The binder covers a mixed surface of helices, strands and loops, where nonpolar side chains lie among charged ones. This surface belongs to the target, a Myxococcota protein containing a putative pyridoxamine 5'-phosphate oxidase domain.

Target sequence: MAKPSEPDPVSALMRLLTEHWVLTLALADQPAPYPTPLFYALAEPDTIGRHAAPLLVFASDPDSHHGRLAGSSPTAAAAALYLETETPGQIRGAQLRGTLVREERFTTAGATKLRARYLARHGVAEPTLAAGRHRLYALIVTWAKLTDNRLGFGVHPTASFEAACSEVRAGAEADRPAGSSGAEVEQSQA

Starting design, a 93-residue minibinder: GEIEREAFKNQEKIAKKIKKLGVEAEIKAYEFKKPKGKTVIIAPFNLKGSDKDVEKAAKLIKKEVKKFAKKKGINLILIIQHNGRVQFIFFDN

Predicted starting complex, target first:
Amino acid sequence: MAKPSEPDPVSALMRLLTEHWVLTLALADQPAPYPTPLFYALAEPDTIGRHAAPLLVFASDPDSHHGRLAGSSPTAAAAALYLETETPGQIRGAQLRGTLVREERFTTAGATKLRARYLARHGVAEPTLAAGRHRLYALIVTWAKLTDNRLGFGVHPTASFEAACSEVRAGAEADRPAGSSGAEVEQSQA
Amino acid sequence: GEIEREAFKNQEKIAKKIKKLGVEAEIKAYEFKKPKGKTVIIAPFNLKGSDKDVEKAAKLIKKEVKKFAKKKGINLILIIQHNGRVQFIFFDN
Repeated sequence: MAKPSEPDPVSALMRLLTEHWVLTLALADQPAPYPTPLFYALAEPDTIGRHAAPLLVFASDPDSHHGRLAGSSPTAAAAALYLETETPGQIRGAQLRGTLVREERFTTAGATKLRARYLARHGVAEPTLAAGRHRLYALIVTWAKLTDNRLGFGVHPTASFEAACSEVRAGAEADRPAGSSGAEVEQSQA
Repeated sequence: GEIEREAFKNQEKIAKKIKKLGVEAEIKAYEFKKPKGKTVIIAPFNLKGSDKDVEKAAKLIKKEVKKFAKKKGINLILIIQHNGRVQFIFFDN
């Protein structure tokens, strides 16, 4: 039985993703993983081939260091979100894993929806996007681990998300120059 | 709050309708407020049933939840879960 005042893990994740404006993206690099704080927006999974995973959209210059690391092909990535608070018992955050996909993999309609979602959250970015140097990226979240100390210290619920049938879509065709890499899927229920 | 209770009542009505389609639902409603004052409701439906029946139920859920969110002028995140698969649908108003 779900408690009316406390969300299950998937609902808690969606709340957290809705409440935050910045994530720190981590990409493989030498000599150590490369972290980048980014403004993001939560977007609907159907905008890039009907993934059943949360999407975190951001805009970046592809010639930036993290832009070069990400490239134009799907790339494994991690991210972290943290709600800063003065009270340890109120600390909330998430550790995320997923696949980072650049806008060339979106349909035209999908790219338009992701752009609109991003600008609805971060309207100040409109001139930068209009100038054309930046590209949209989406982190397709396949795994999350939550920290919400209001639920009790040491309680770290997890959630996993899959694309349909080891492919990235269920009913709308994803744009393809790159071959699909199947994502490992582990189901976690709250 | 009051919107959370109304959302849950709407979900209960929907659960009764989809039960006729052979689909059982575990439902919740969670109210969250944004700094700019617009209410956000997170509305999970955890479904049990055949894939075919759940597909029909999901269409009904989406239609009814959209109508509710529009009528109340609220933002709503619909979550439909079945057999470890998750679907998210956002209604912004």

All structures and binding effects here are inferred by computation, not observed in experiments. Each mutant is made from, and compared with, the working design, meaning the best one so far.

## Mutant 1: Q81R

Problem: Q81, on the binder's third strand, grazes target D8 and V10. Is Q81R an upgrade?

Solution: No, it is a predicted downgrade, so Q81 stays. The mutant cannot be placed reliably on the target. Arginine might seem a good partner for D8, but it may be too long for this spot.

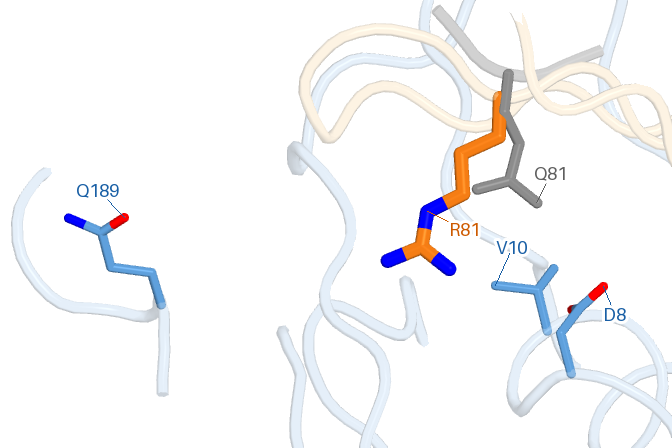
Q81R is shown with the old side chain in gray, the new one in orange, and target D8, V10 and Q189 in blue. These views use one predicted model apiece and draw its polar contacts as dashes; the discussion ignores those that don't recur across predictions.

## Mutant 2: I42V

Problem: I42, on the binder's second strand, rests against S11, M14 and R15 of a target helix. Does I42V improve predicted binding?

Solution: No, predicted binding is worse, and I42 is kept. No trustworthy pose emerges. Valine is one carbon smaller and perhaps meets the helix less snugly.

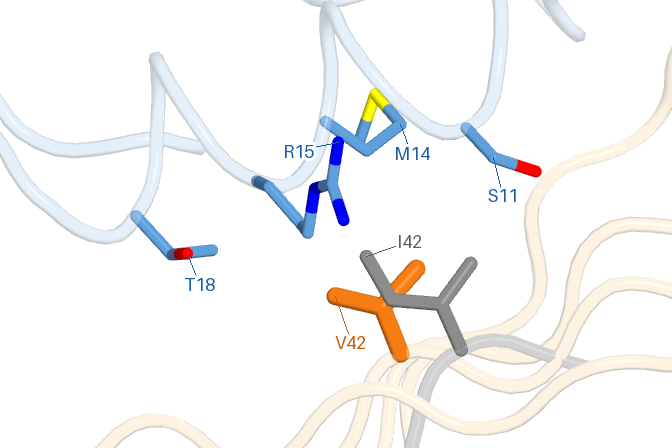
I42V appears beside target S11, M14, R15 and T18.

## Mutant 3: R85Y

Problem: R85, on the binder's fourth strand, forms a salt bridge with target E162. Is the R85Y mutant expected to keep, gain or lose binding?

Solution: It is expected to lose a great deal, so R85 remains. The mutant's placement is uncertain. Tyrosine lacks the charge to pair with E162, which may contribute, as may the bulk of its ring.

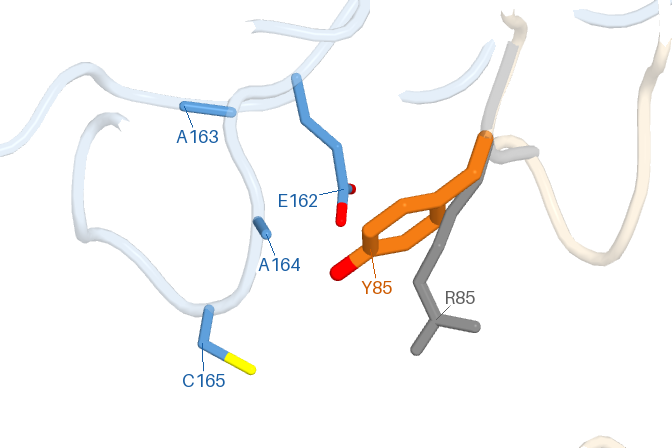
R85Y is laid onto the earlier design's pose, near target E162, A163, A164 and C165.

## Mutant 4: I79F

Problem: I79, on the binder's third strand, lies against target V10 and S11. What is the net effect of I79F?

Solution: A large net loss in binding is predicted, and the change is dropped. With no dependable pose to inspect, one can only suspect that a rigid ring is too big to fit against the target helix here.

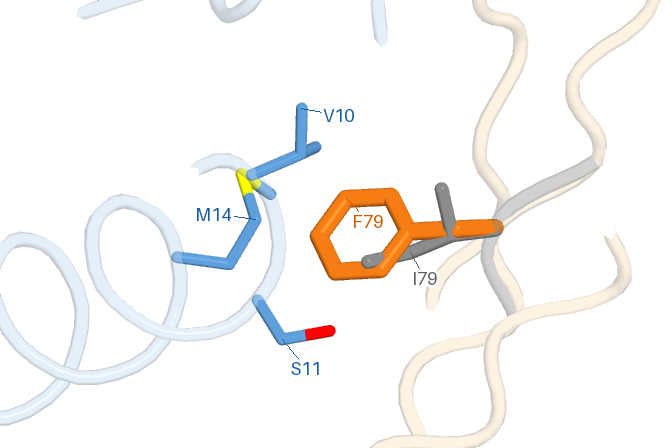
I79F is overlaid on the earlier design's pose, with target V10, S11 and M14.

## Mutant 5: F88L

Problem: F88, on the binder's fourth strand, nestles among target V10, M14, P45, P54 and F161. Is the binder improved by F88L?

Solution: It appears so, by a large predicted margin, and F88L enters the working design. The binder shifts, leaving L88 only brushing target A52. Binder K62 gains a salt bridge with target D46, while binder V86 and I89 meet target A52 and A53, respectively. The leucine's own contacts do not explain the gain; possibly a smaller side chain lets the whole binder settle differently.

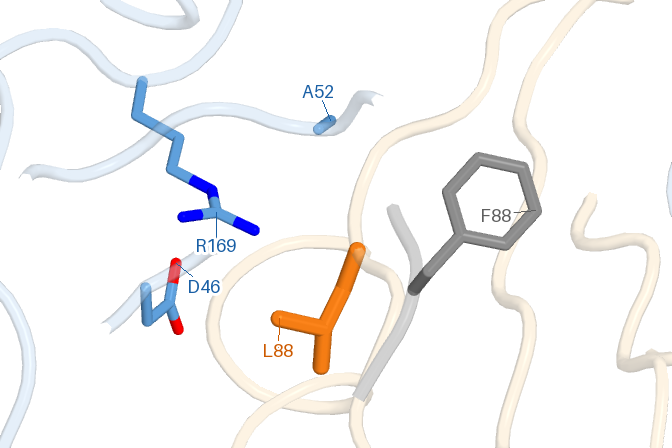
F88L is shown with the old binder laid onto the new pose, near target D46, A52 and R169.

## Mutant 6: K34D

Problem: K34, on the binder's first strand, touches target T18 and sits near the similarly charged target R121. Is weaker binding expected from K34D?

Solution: No, better binding is predicted, and K34D is carried forward. D34 only skims T18 and R121, so relief of charge repulsion is a plausible reason. The pose also moves again: binder P35, K36 and L88 gain contact with target W21, R121 and M14, respectively. Binder K62 loses its salt bridge, and binder V86 and I89 part from target A52 and M14.

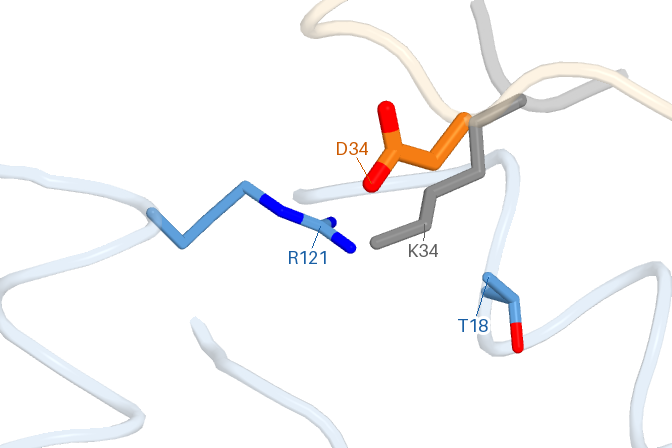
K34D is drawn with target T18 and R121.

## Mutant 7: E26Q

Problem: E26, on the binder's first strand, has no consistent contact with the target. Is E26Q an upgrade?

Solution: No, the prediction is more of a sidegrade, and E26 stays. Q26 finds no lasting partner either, so the charge here probably matters little to the interface.

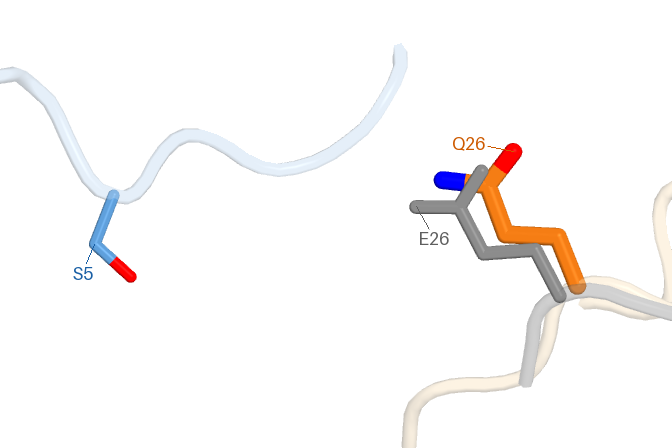
E26Q is shown with target S5.

## Mutant 8: F90Q

Problem: F90, on the binder's fourth strand, presses against target L42, A43, E44 and R117. Does F90Q improve computed binding?

Solution: No, it makes predicted binding much worse, and F90 is retained. Q90 still touches L42 and E44, and it forms hydrogen bonds to R117 and the backbone of A43. These apparently cannot replace a buried ring, perhaps because polar groups must give up bonds to water to make them.

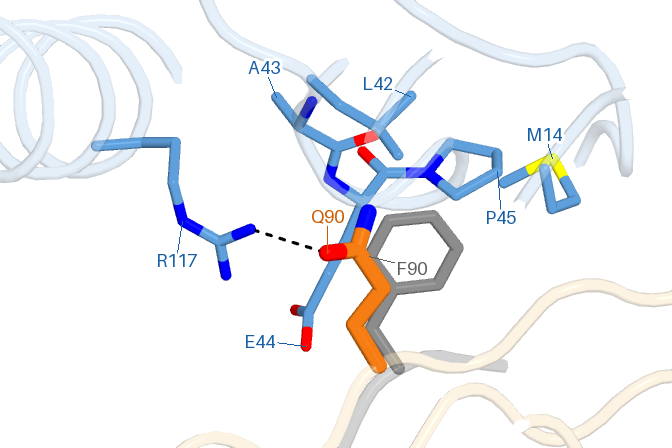
F90Q appears among target M14, L42, A43, E44, P45 and R117.

## Mutant 9: P35L

Problem: P35, in a binder loop, sits against target E19, W21 and R121. Is the P35L mutant expected to keep, gain or lose binding?

Solution: It is predicted to lose binding, so P35 stays. L35 reaches E19 and W21 but no longer R121, and that missing contact may account for the loss.

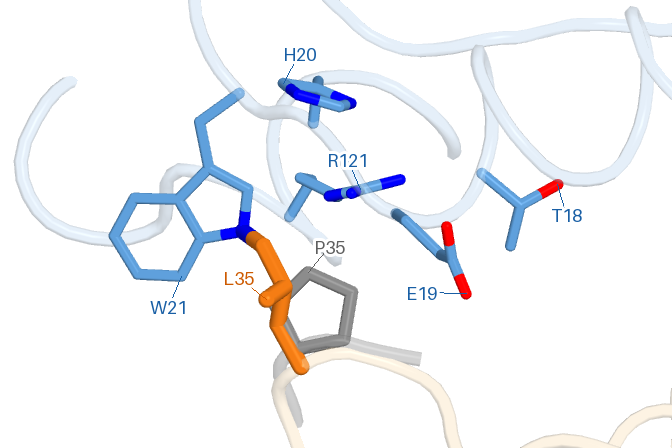
P35L is drawn beside target E19, H20, W21 and R121.

## Mutant 10: I79V

Problem: On the binder's third strand, I79 now contacts target V10, S11 and M14. What is the net effect of I79V?

Solution: Essentially no net effect is predicted, and the working design keeps I79. V79 touches only V10. Taken with I79F, this suggests that the position tolerates a little trimming better than added bulk.

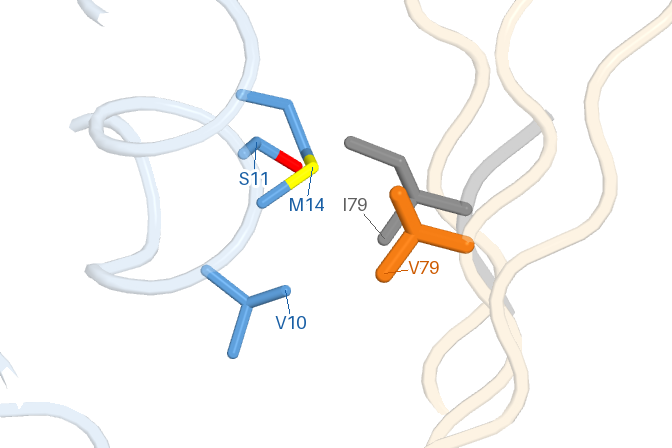
I79V is shown alongside target V10, S11 and M14.

## Mutant 11: F90N

Problem: The ring of binder F90 lies against target L42, A43, E44 and R117. Is the binder improved by F90N?

Solution: It appears not; computed binding worsens sharply, and the change is set aside. N90 keeps only the contact with E44. Short and polar, asparagine probably leaves much of this patch uncovered.

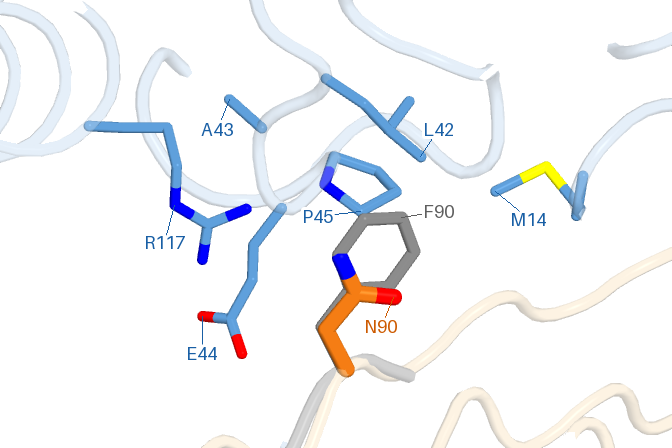
F90N is pictured with target M14, L42, A43, E44, P45 and R117.

## Mutant 12: F90V

Problem: F90V puts a small nonpolar side chain where the binder's ring meets target L42, A43, E44 and R117. Is this mutant expected to bind less well than the working design?

Solution: Yes, far weaker binding is predicted, and F90 stays. V90 reaches only E44, while binder K36 and V86 lose touch with target R121 and V10, respectively. Nonpolar character alone seems insufficient without the ring's size and shape.

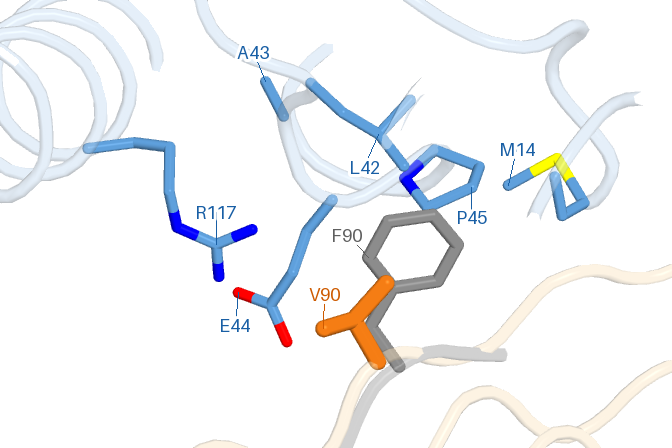
F90V is seen near target M14, L42, A43, E44, P45 and R117.

## Mutant 13: F32L

Problem: F32, on the binder's first strand, leans on target R15, T18 and E19. Is F32L an upgrade?

Solution: Yes, it is a predicted upgrade and joins the working design. L32 keeps the same partners. Binder Y30 trades target S11 for R15, binder P35 gains target H20, and binder F90 gains target M14, although binder I42 loses S11 and M14. Leucine may fit this polar stretch of helix more easily, letting its neighbors adjust.

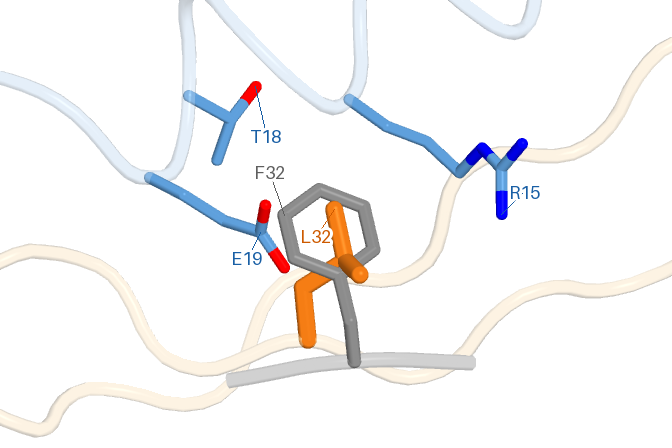
F32L appears with target R15, T18 and E19.

## Mutant 14: I77E

Problem: I77, on the binder's third strand, contacts target M14. Does I77E improve predicted binding?

Solution: No, modelled binding is far worse, and I77 is kept. The mutant has no reliable pose. A likely cause is the cost of burying a charge against nonpolar methionine.

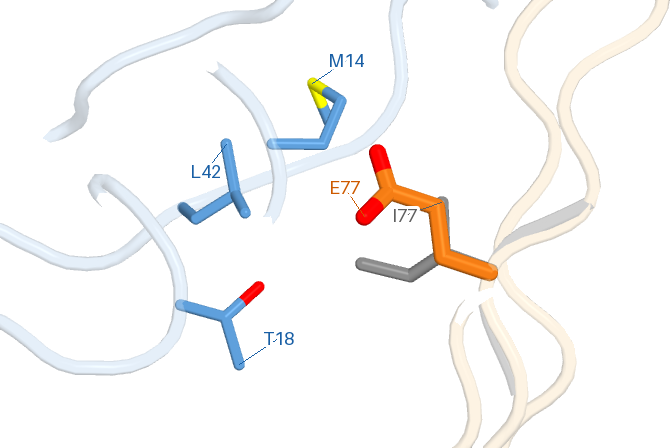
I77E is laid onto the earlier design's pose, beside target M14, T18 and L42.

## Mutant 15: G1S

Problem: G1, at the binder's N-terminus, makes no persistent contact with the target. Is the G1S mutant expected to keep, gain or lose binding?

Solution: It is expected to keep it, and G1 remains. The serine does not engage the target either, which probably explains the unchanged result.

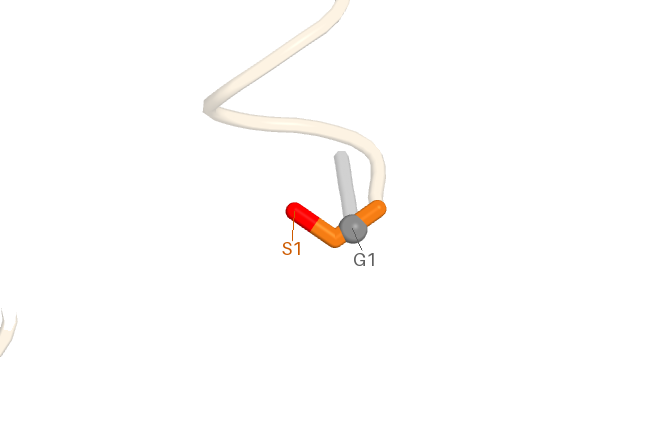
G1S is shown with no target residue near enough to draw.

## Mutant 16: P35S

Problem: The binder's loop residue P35 now touches target E19, H20, W21 and R121. What is the net effect of P35S?

Solution: Little or no net effect is predicted, so P35 is retained. S35 rests against W21 and forms a hydrogen bond to R121, while binder F90 loses its backbone hydrogen bond to target E44. Unlike leucine, serine stays engaged with R121, which may be why it is tolerated.

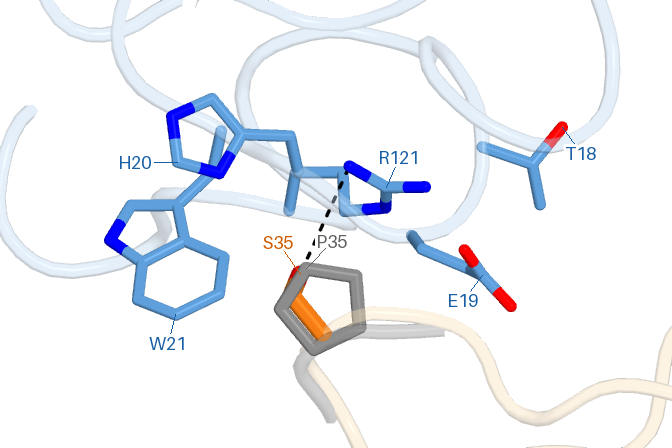
P35S is drawn with target E19, H20, W21 and R121.

## What the target wants

The best design overall carries F88L+K34D+F32L. It is predicted to bind far better than the start, and its interface is modelled with confidence.

Final sequence: GEIEREAFKNQEKIAKKIKKLGVEAEIKAYELKDPKGKTVIIAPFNLKGSDKDVEKAAKLIKKEVKKFAKKKGINLILIIQHNGRVQLIFFDN

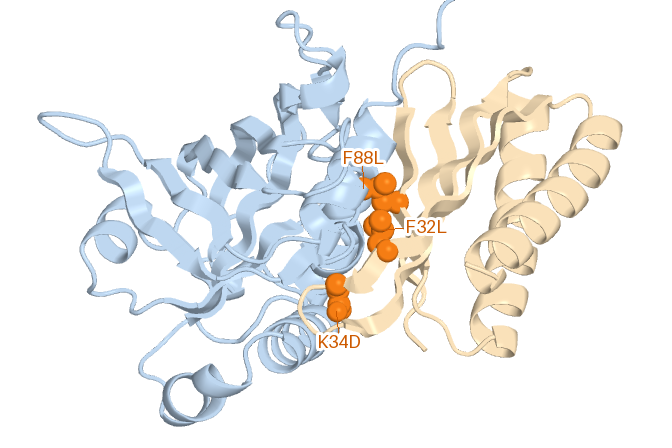
The final complex shows the target in pale blue, the binder in pale orange, and the side chains that differ from the start as orange spheres.

The predictions favor a largely nonpolar sheet laid over the target helix that carries V10, M14 and R15, with a large ring at binder position 90. F90 spans target M14, L42, A43, E44 and R117 and makes a backbone hydrogen bond to E44. Glutamine, asparagine and valine all fare far worse there.

Elsewhere, the tested nonpolar positions favor medium-sized aliphatic side chains. Leucine beats phenylalanine at binder positions 88 and 32, isoleucine beats valine at 42, and isoleucine or valine serves at 79. Position 77 favors isoleucine over a negative charge beside target M14.

Around this core, binder Q81 and N46 form hydrogen bonds with target D8, and binder D92 pairs with target R117, although N46 and D92 are never varied. Near target R121, the predictions prefer aspartate to lysine at binder position 34, and proline or serine to leucine at 35.

The predictions also argue against extra bulk at binder position 79, arginine at 81, and tyrosine in place of R85, even though that residue's salt bridge is absent from the final model.